# Tuning an antibody against ThiS

The starting design is an antibody Fv that meets its target with loops from both chains. That target is ThiS, a thiamine biosynthesis protein from Desulfovibrionales.

Target sequence: MRIEVQCFATLASHTPQGGSMDVVEGTTIEKLIEMLNIDKNEVRLVFVNGKNQADWSFRIHPGDRIGIFPPVGGG

Starting design: VH: QVQLQQPGADLVRPGVSVKLSCKASGYDFTNSYINWVKQRPGQGLEWIGMIYVYKDEIRLSQKFKDKATLTVDKSSSTAYMQLSSPTSEDSAVYYCARDDDDEGVMLYWGQGTLVTVSA VL: DIVLTQSPASLTVSLGQRATISCRASKSLDLFDVEFLEWYQQKPGQPPKLLIYRADNLASGIPARFSGSGSRTDFTLTINPVEADDVATYYCQQESDDSVTFGGGTKLEIK

Predicted starting complex, target first:
């Protein structure tokens, strides 16, 4: 399934080329962070379709827009 | 219950550095973000900076880069802000504030310390 | 630094009426469909109290008569209906870049 991903600030280089990627059905936020080679201790907030998802066991759905933010500041 | 305890007042001589304390309780201090906010009498709020306690990572407002130093003592669950070379412009209430675990916004605030710099 | 301009600087409303407070940012606060703007209430001698986060989310324990709206550069705090306990100064705050800035404040009075 296809999702959109944007990583911000110190995490910006982890953004997939073209801002999207394919994942298998049932992929969680925690698994996505791992797939992007991000240390989860460097992640403060994850937004799904503009809404913060504090439960990283949340299963991502087709077409979801995922924003990943580090501990300090937005931009 | 999350609580941030600050001394109510501190009287400071010009040029003598002062270290303000913010003692945290009721949560995991080491995995938290502590902000410092200045408010001069009758005026608005100014963000000084924040410290991510887990990594000792600091971000300071450019205005306070040479004025404020942020530190933590993990063993006492206390955050500190030191004001260097205080002047009358530094007379203000200084708040510490902790980000909410889930939303990352300044939800929990100390009562503030009134700093008075006098001759 | 992003400048936040609040208007009006003060307003007087009757009990039971609607109060509307505006916050305008010098730069868009939108990052990937998220609006990084907060609203606070402050009474004399007290710390600020979070009302609204990320433009339109009601903070825990805040009455539903407080609401936030807006996007990008234009944001509004609405209090409806206004109650006596709402006499305070209200501040907007942005966190969309690597610094945090506050608006100048709006003082609400009841008449």
């Amino acid at each position: 399934m296809r999702i959109e991903v944007q990583c911000f600030a110190t995490l910006a280089s982890h953004t997939p080329q073209g801002g999207s990627m394919d994942v298998v059905e049932g992929t969680t936020i925690e698994k996505l962070i791992e797939m992007l080679n991000i240390d989860k201790n460097e992640v403060r907030l994850v937004f799904v379709n503009g809404k913060n998802q504090a439960d990283w066991s949340f299963r991502i759905h087709p077409g979801d827009r995922i924003g990943i933010f580090p501990p300090v500041g937005g931009g | 219950q999350v609580q941030l305890q600050q001394p109510g007042a501190d009287l400071v001589r010009p040029g003598v550095s002062v270290k303000l304390s913010c003692k945290a309780s009721g949560y995991d201090f080491t995995n938290s973000y502590i902000n410092w906010v200045k408010q001069r009498p009758g005026q608005g709020l100014e963000w000084i900076g924040m410290i991510y306690v887990y990594k000792d990572e600091i971000r300071l407002s450019q205005k306070f880069k040479d004025k404020a130093t942020l530190t933590v003592d993990k063993s006492s669950s206390t955050a500190y802000m030191q004001l260097s070379s205080p002047t009358s412009e530094d007379s203000a209430v200084y708040y510490c504030a902790r980000d909410d675990d889930d939303e990352g916004v300044m939800l929990y605030w100390g009562q503030g310390t009134l700093v008075t710099v006098s001759a | 630094d992003i400048v936040l301009t609040q208007s009006p600087a003060s307003l007087t409303v009757s009990l039971g009426q609607r109060a509307t407070i505006s916050c305008r940012a010098s730069k868009s606060l939108d990052l990937f469909d998220v609006e990084f703007l907060e609203w606070y209430q402050q009474k004399p001698g007290q710390p600020p109290k979070l009302l609204i986060y990320r433009a339109d989310n009601l903070a825990s324990g805040i009455p539903a008569r407080f609401s936030g709206s807006g996007s990008r550069t234009d944001f509004t705090l609405t209090i409806n209906p206004v109650e006596a306990d709402d006499v305070a100064t209200y501040y907007c705050q942005q966190e969309s870049d690597d610094s945090v800035t506050f608006g100048g404040g709006t003082k609400l009075e009841i008449k």

Every structure and binding change here is a computer prediction, not an experimental observation. H: and L: mark the antibody's heavy and light chains, each numbered sequentially, and unprefixed residues belong to the target.

CDR-L1 lies across the target's strands, against Phe8, Phe47 and Phe69. The acidic CDR-H3 hydrogen-bonds to Arg44 and Asn52, while CDR-H2 reaches Glu42, Pro71 and Val72. Each round alters the incumbent, the best design so far, and is judged against it.

## Round 1: L:L31N + L:D33F

Problem: What happens when CDR-L1 trades leucine for asparagine and aspartate for phenylalanine?

Solution: The predicted effect is strongly negative. L:Leu31 rests against Phe8, Phe69 and Gly74, but asparagine keeps only Phe69. L:Phe33 touches Arg65 without the aspartate's salt bridge. Lost hydrophobic cover and lost charge pairing could both contribute.

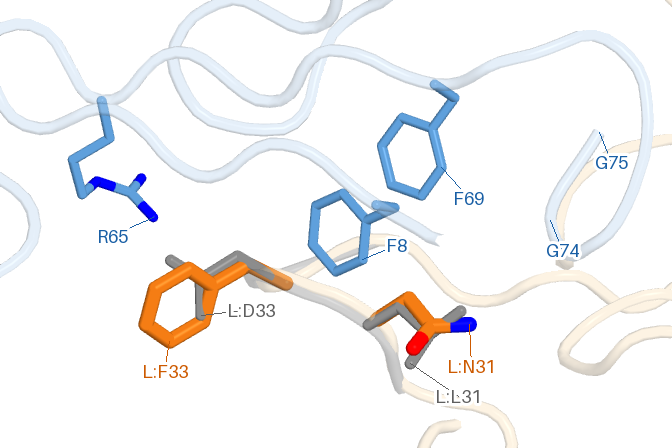
L:L31N + L:D33F near Phe8, Arg65 and Phe69, with old side chains gray, new ones orange and target residues blue. Each close-up shows one of several predicted models, with close polar atoms joined by dashes; the discussion ignores those that don't recur across predictions.

## Round 2: L:F36Y + L:R54Q

Problem: How do tyrosine in CDR-L1 and glutamine in CDR-L2 fare?

Solution: This pair has a large negative predicted effect. In the incumbent, L:Phe36 sits against Phe47 and Phe69, and L:Arg54 also leans on Phe47. The variant cannot be placed reliably, so its contacts offer no explanation.

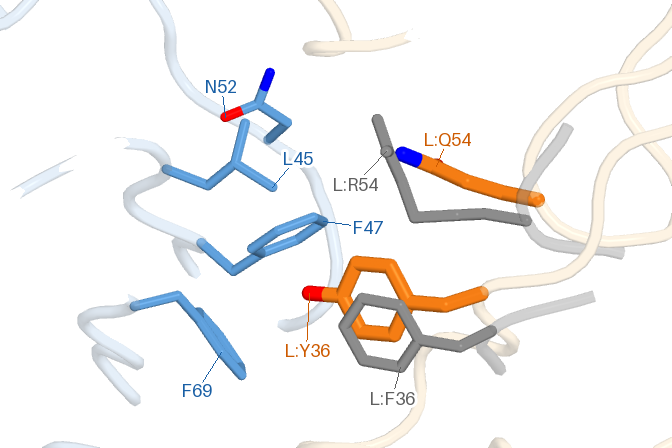
L:F36Y + L:R54Q with Phe47 and Phe69.

## Round 3: L:F36Y + L:S96V

Problem: What if that tyrosine comes with valine in CDR-L3?

Solution: Again the predicted effect is sharply negative. Valine replaces a serine whose backbone bonds to Gly75, and the new complex is too uncertain to interpret. The shared tyrosine suggests that a hydroxyl suits the Phe47 and Phe69 patch poorly, though it is never tested alone.

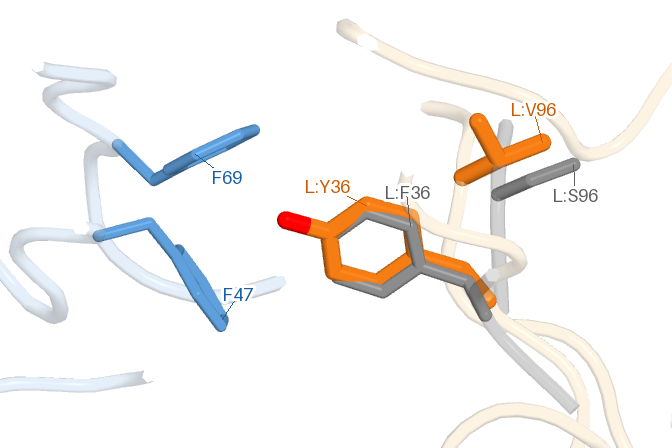
L:F36Y + L:S96V with Phe47 and Phe69.

## Round 4: L:L31P + L:F32Q

Problem: What do proline and glutamine do side by side in CDR-L1?

Solution: Their predicted effect is negative. L:Pro31 only grazes Phe8 and Phe69. L:Phe32 spans Gln6, Phe8, Arg65, Ile66 and Gly67, whereas glutamine retains just Phe8. Both probably cover this surface less well.

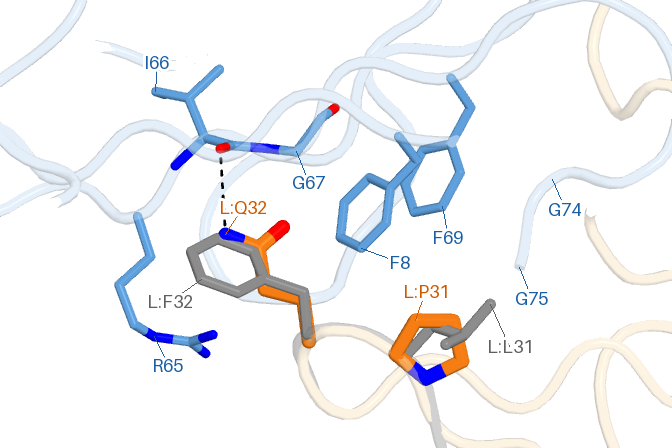
L:L31P + L:F32Q with Phe8, Arg65 and Phe69.

## Round 5: H:G104E + L:F32L

Problem: How does glutamate in CDR-H3 combine with leucine in CDR-L1?

Solution: The predicted effect is heavily negative. H:Glu104 contacts Arg44 and Leu45, which glycine hardly reaches, and forms a salt bridge with Arg44. However, L:Leu32 keeps only Phe8, and H:Glu103 stops resting against Asn52. A new salt bridge does not guarantee a better design.

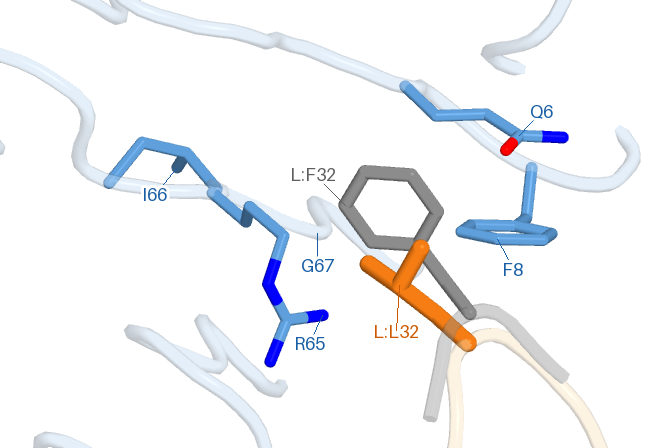
L:F32L with Gln6, Phe8 and Arg65.

## Round 6: H:D99E + L:S96A

Problem: What comes of a longer acid in CDR-H3 and alanine in CDR-L3?

Solution: The predicted effect is positive, and both substitutions join the incumbent. H:Asp99 only brushes Arg44, while glutamate, one carbon longer, forms a salt bridge. L:Ala96 shows no stable contact here, losing the backbone bond to Gly75. The added reach is a plausible cause, but the pair is judged together.

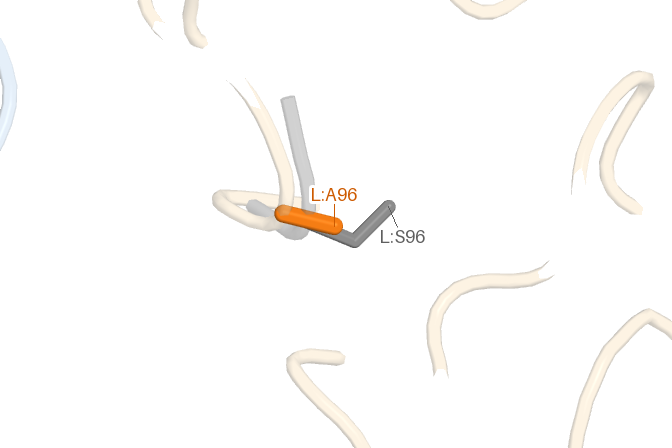
L:S96A, with no target residue close enough to draw.

## Round 7: H:M50W + H:G104W

Problem: How does the heavy chain respond to two tryptophans?

Solution: The predicted effect comes out negative. H:Trp50 touches Val72, as methionine does, and H:Trp104 presses against Arg44 and Leu45. Meanwhile H:Asp100 and H:Asp101 lose their backbone hydrogen bonds to Arg44, suggesting that the bulk displaces CDR-H3.

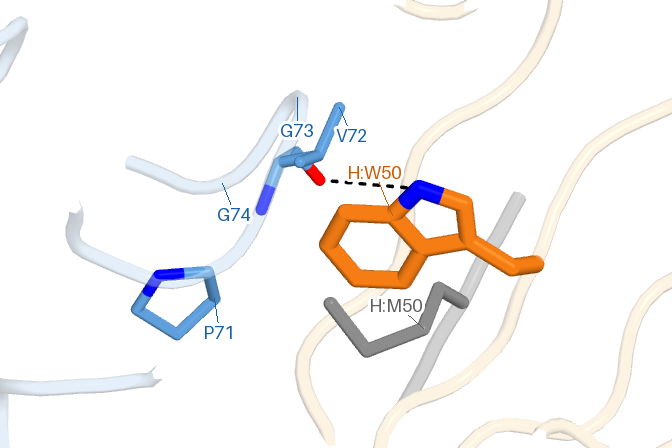
H:M50W with Pro71 and Val72.

## Round 8: H:E99D + L:F36L

Problem: What follows when aspartate returns to H:99 and leucine enters L:36?

Solution: A large negative effect is predicted. Aspartate manages the Arg44 salt bridge this time, although H:Asp101 loses its bond to that residue. L:Leu36 lets go of Phe47 and scarcely reaches Phe69, so hydrophobicity alone may not replace the ring.

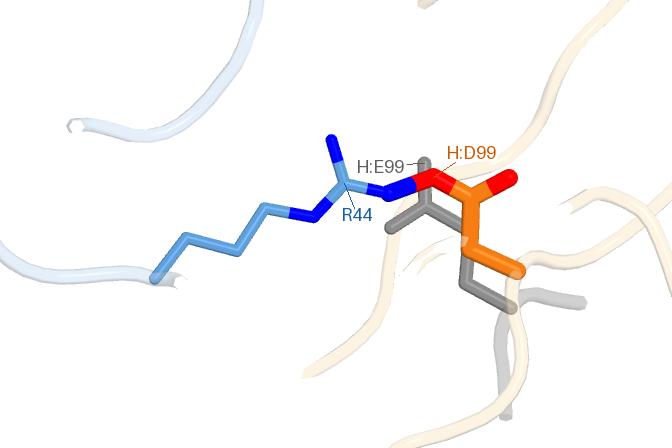
H:E99D with Arg44.

## Round 9: H:R59N + L:F36D

Problem: How do asparagine in CDR-H2 and aspartate in CDR-L1 perform?

Solution: Together they have a strongly negative predicted effect. H:Asn59 touches Gly73, where this incumbent's arginine makes no lasting contact. L:Asp36 abandons Phe47 and Phe69, probably because a small charged group matches aromatic rings poorly.

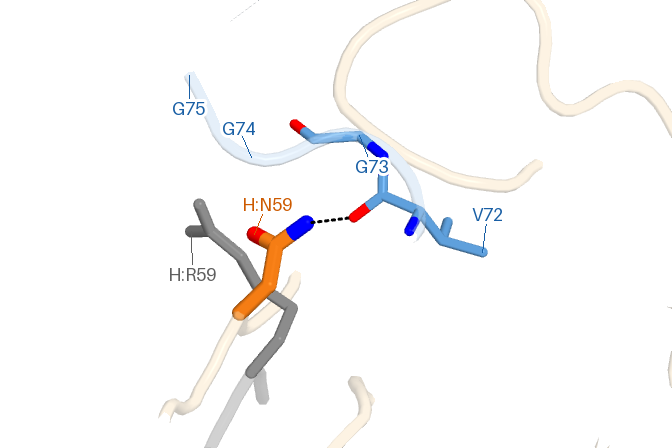
H:R59N with Val72 and Gly73.

## Round 10: H:K55I + L:F32M

Problem: What about isoleucine in CDR-H2 with methionine in CDR-L1?

Solution: The predicted effect is neutral, so the incumbent stays. H:Ile55 gives up lysine's salt bridge with Glu42, while H:Tyr54 gains contact with Asn41. L:Met32 preserves phenylalanine's contacts except Gly67. Its long, flexible side chain apparently covers ground that leucine and glutamine miss.

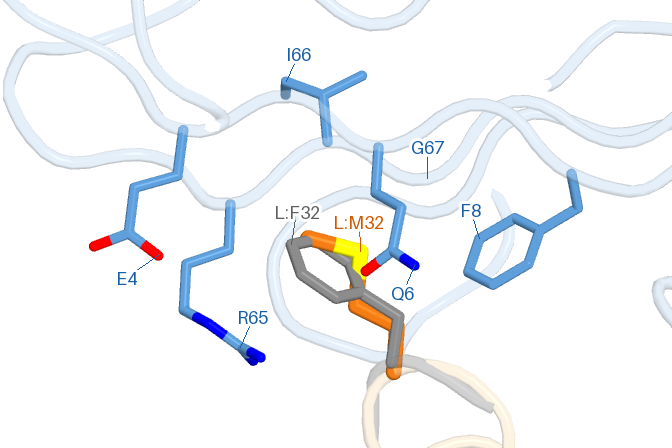
L:F32M with Gln6, Phe8, Arg65 and Ile66.

## Round 11: H:Y52D + L:L29V

Problem: What changes with aspartate in CDR-H2 and valine in CDR-L1?

Solution: The predicted effect is positive, and both are carried forward. Their own contacts explain little: H:52 goes from grazing Asn41 to grazing Pro71, and L:29 has no stable contact either way. The benefit may be indirect, since H:Trp47 now meets Val72, while H:Lys55 and H:Arg59 bond to the backbones of Asn41 and Val72, respectively.

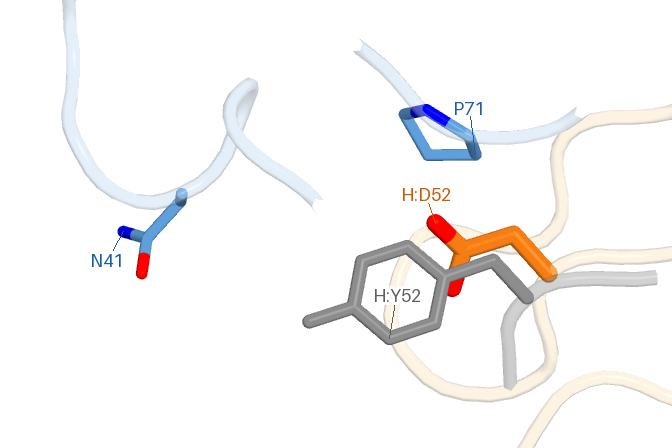
H:Y52D with Asn41 and Pro71.

## Round 12: H:R59V + H:G104A

Problem: How do valine in CDR-H2 and alanine in CDR-H3 fit?

Solution: A positive predicted effect makes this the new incumbent. H:Val59 stays against Val72 without arginine's hydrogen bond. H:Ala104 settles against Arg44 and Leu45 and, unlike glutamate or tryptophan, comes with no losses elsewhere in CDR-H3. A methyl group may be all this space needs.

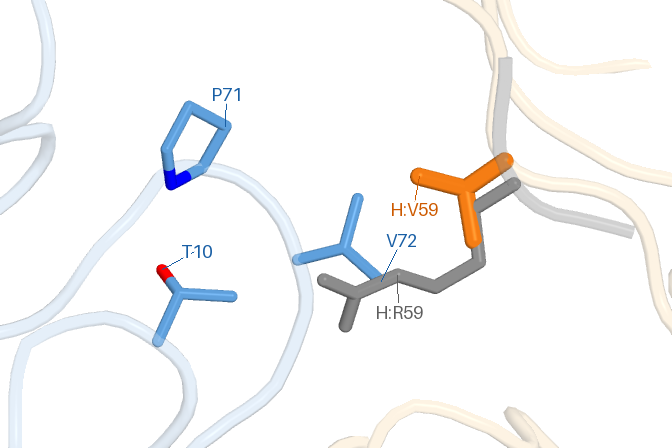
H:R59V with Pro71 and Val72.

## Round 13: H:Y54R + H:V59R

Problem: What do two arginines do in CDR-H2?

Solution: The predicted effect is essentially nil, and neither is kept. H:Arg54 skims Asn41, where tyrosine has no stable contact, and H:Arg59 touches Val72 as valine does. This hints that alanine matters more than valine in round 12, without proving it.

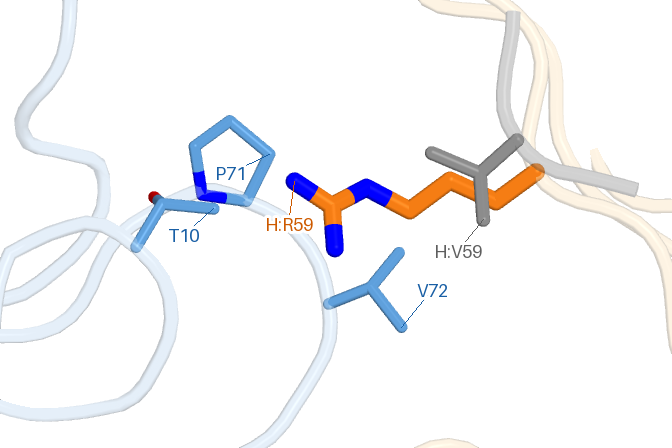
H:V59R with Pro71 and Val72.

## Round 14: H:D100G + L:A96G

Problem: What happens with a glycine in each CDR3?

Solution: The predicted effect is steeply negative. H:Gly100 loses the backbone bond to Arg44, and neighboring bonds to Arg44 and Asn52 go too. L:Ala96, which in this incumbent bonds backbone to backbone with Gly74 and Gly75, becomes a glycine that hardly reaches them. Added flexibility may unsettle both loops.

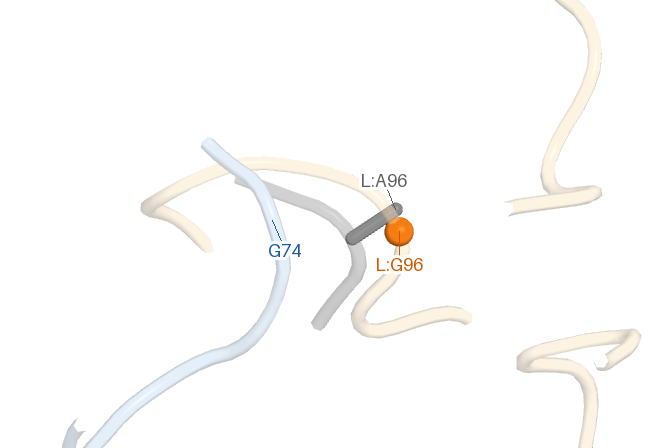
L:A96G with Gly74.

## Round 15: H:K55Y + L:D33E

Problem: How does tyrosine in CDR-H2 pair with a longer acid in CDR-L1?

Solution: For this pair the predicted effect is strongly negative. H:Tyr55 hydrogen-bonds to Asn41 but loses the Glu42 salt bridge, while L:Glu33 still pairs with Arg65. Round 10 loses that same Glu42 bridge without an overall penalty, so the contacts do not fully explain the drop.

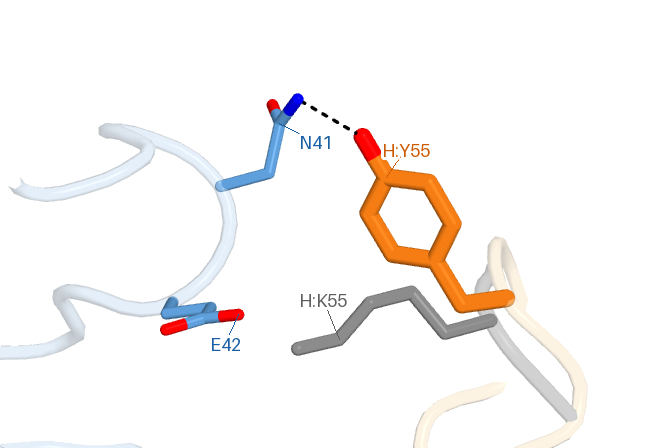
H:K55Y with Asn41 and Glu42.

## The final design

The best design comes from round 12 and carries H:Y52D + H:R59V + H:D99E + H:G104A + L:L29V + L:S96A. Its predicted improvement over the start is large, and its interface is modelled with confidence.

Final design: VH: QVQLQQPGADLVRPGVSVKLSCKASGYDFTNSYINWVKQRPGQGLEWIGMIDVYKDEIVLSQKFKDKATLTVDKSSSTAYMQLSSPTSEDSAVYYCAREDDDEAVMLYWGQGTLVTVSA VL: DIVLTQSPASLTVSLGQRATISCRASKSVDLFDVEFLEWYQQKPGQPPKLLIYRADNLASGIPARFSGSGSRTDFTLTINPVEADDVATYYCQQEADDSVTFGGGTKLEIK

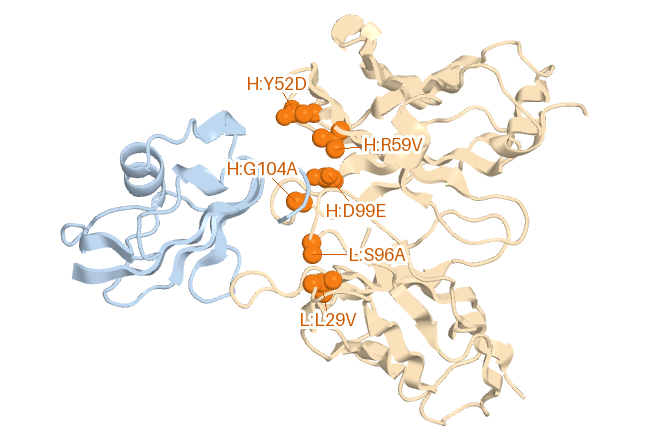
The final complex, with the target pale blue, the binder pale orange and side chains that differ from the start as orange spheres.

## What this target wants

Because substitutions come in pairs, preferences at single positions are inferences. Over the target's aromatic face, the predictions favor leucine at L:31, phenylalanine at L:36, and phenylalanine or perhaps methionine at L:32, with L:Asp33 pairing with Arg65.

Around Arg44, they favor glutamate at H:99, alanine at H:104 and a CDR-H3 that keeps its hydrogen bonds to Arg44 and Asn52. Alanine at L:96 suits the target's glycine tail. H:59 appears to accept valine or arginine beside Val72, and the favored design has aspartate at H:52 and lysine at H:55, facing Asn41 and Glu42.

The predictions argue against polar replacements on the aromatic face, leucine at L:32 or L:36, large side chains at H:104, and glycines at H:100 and L:96.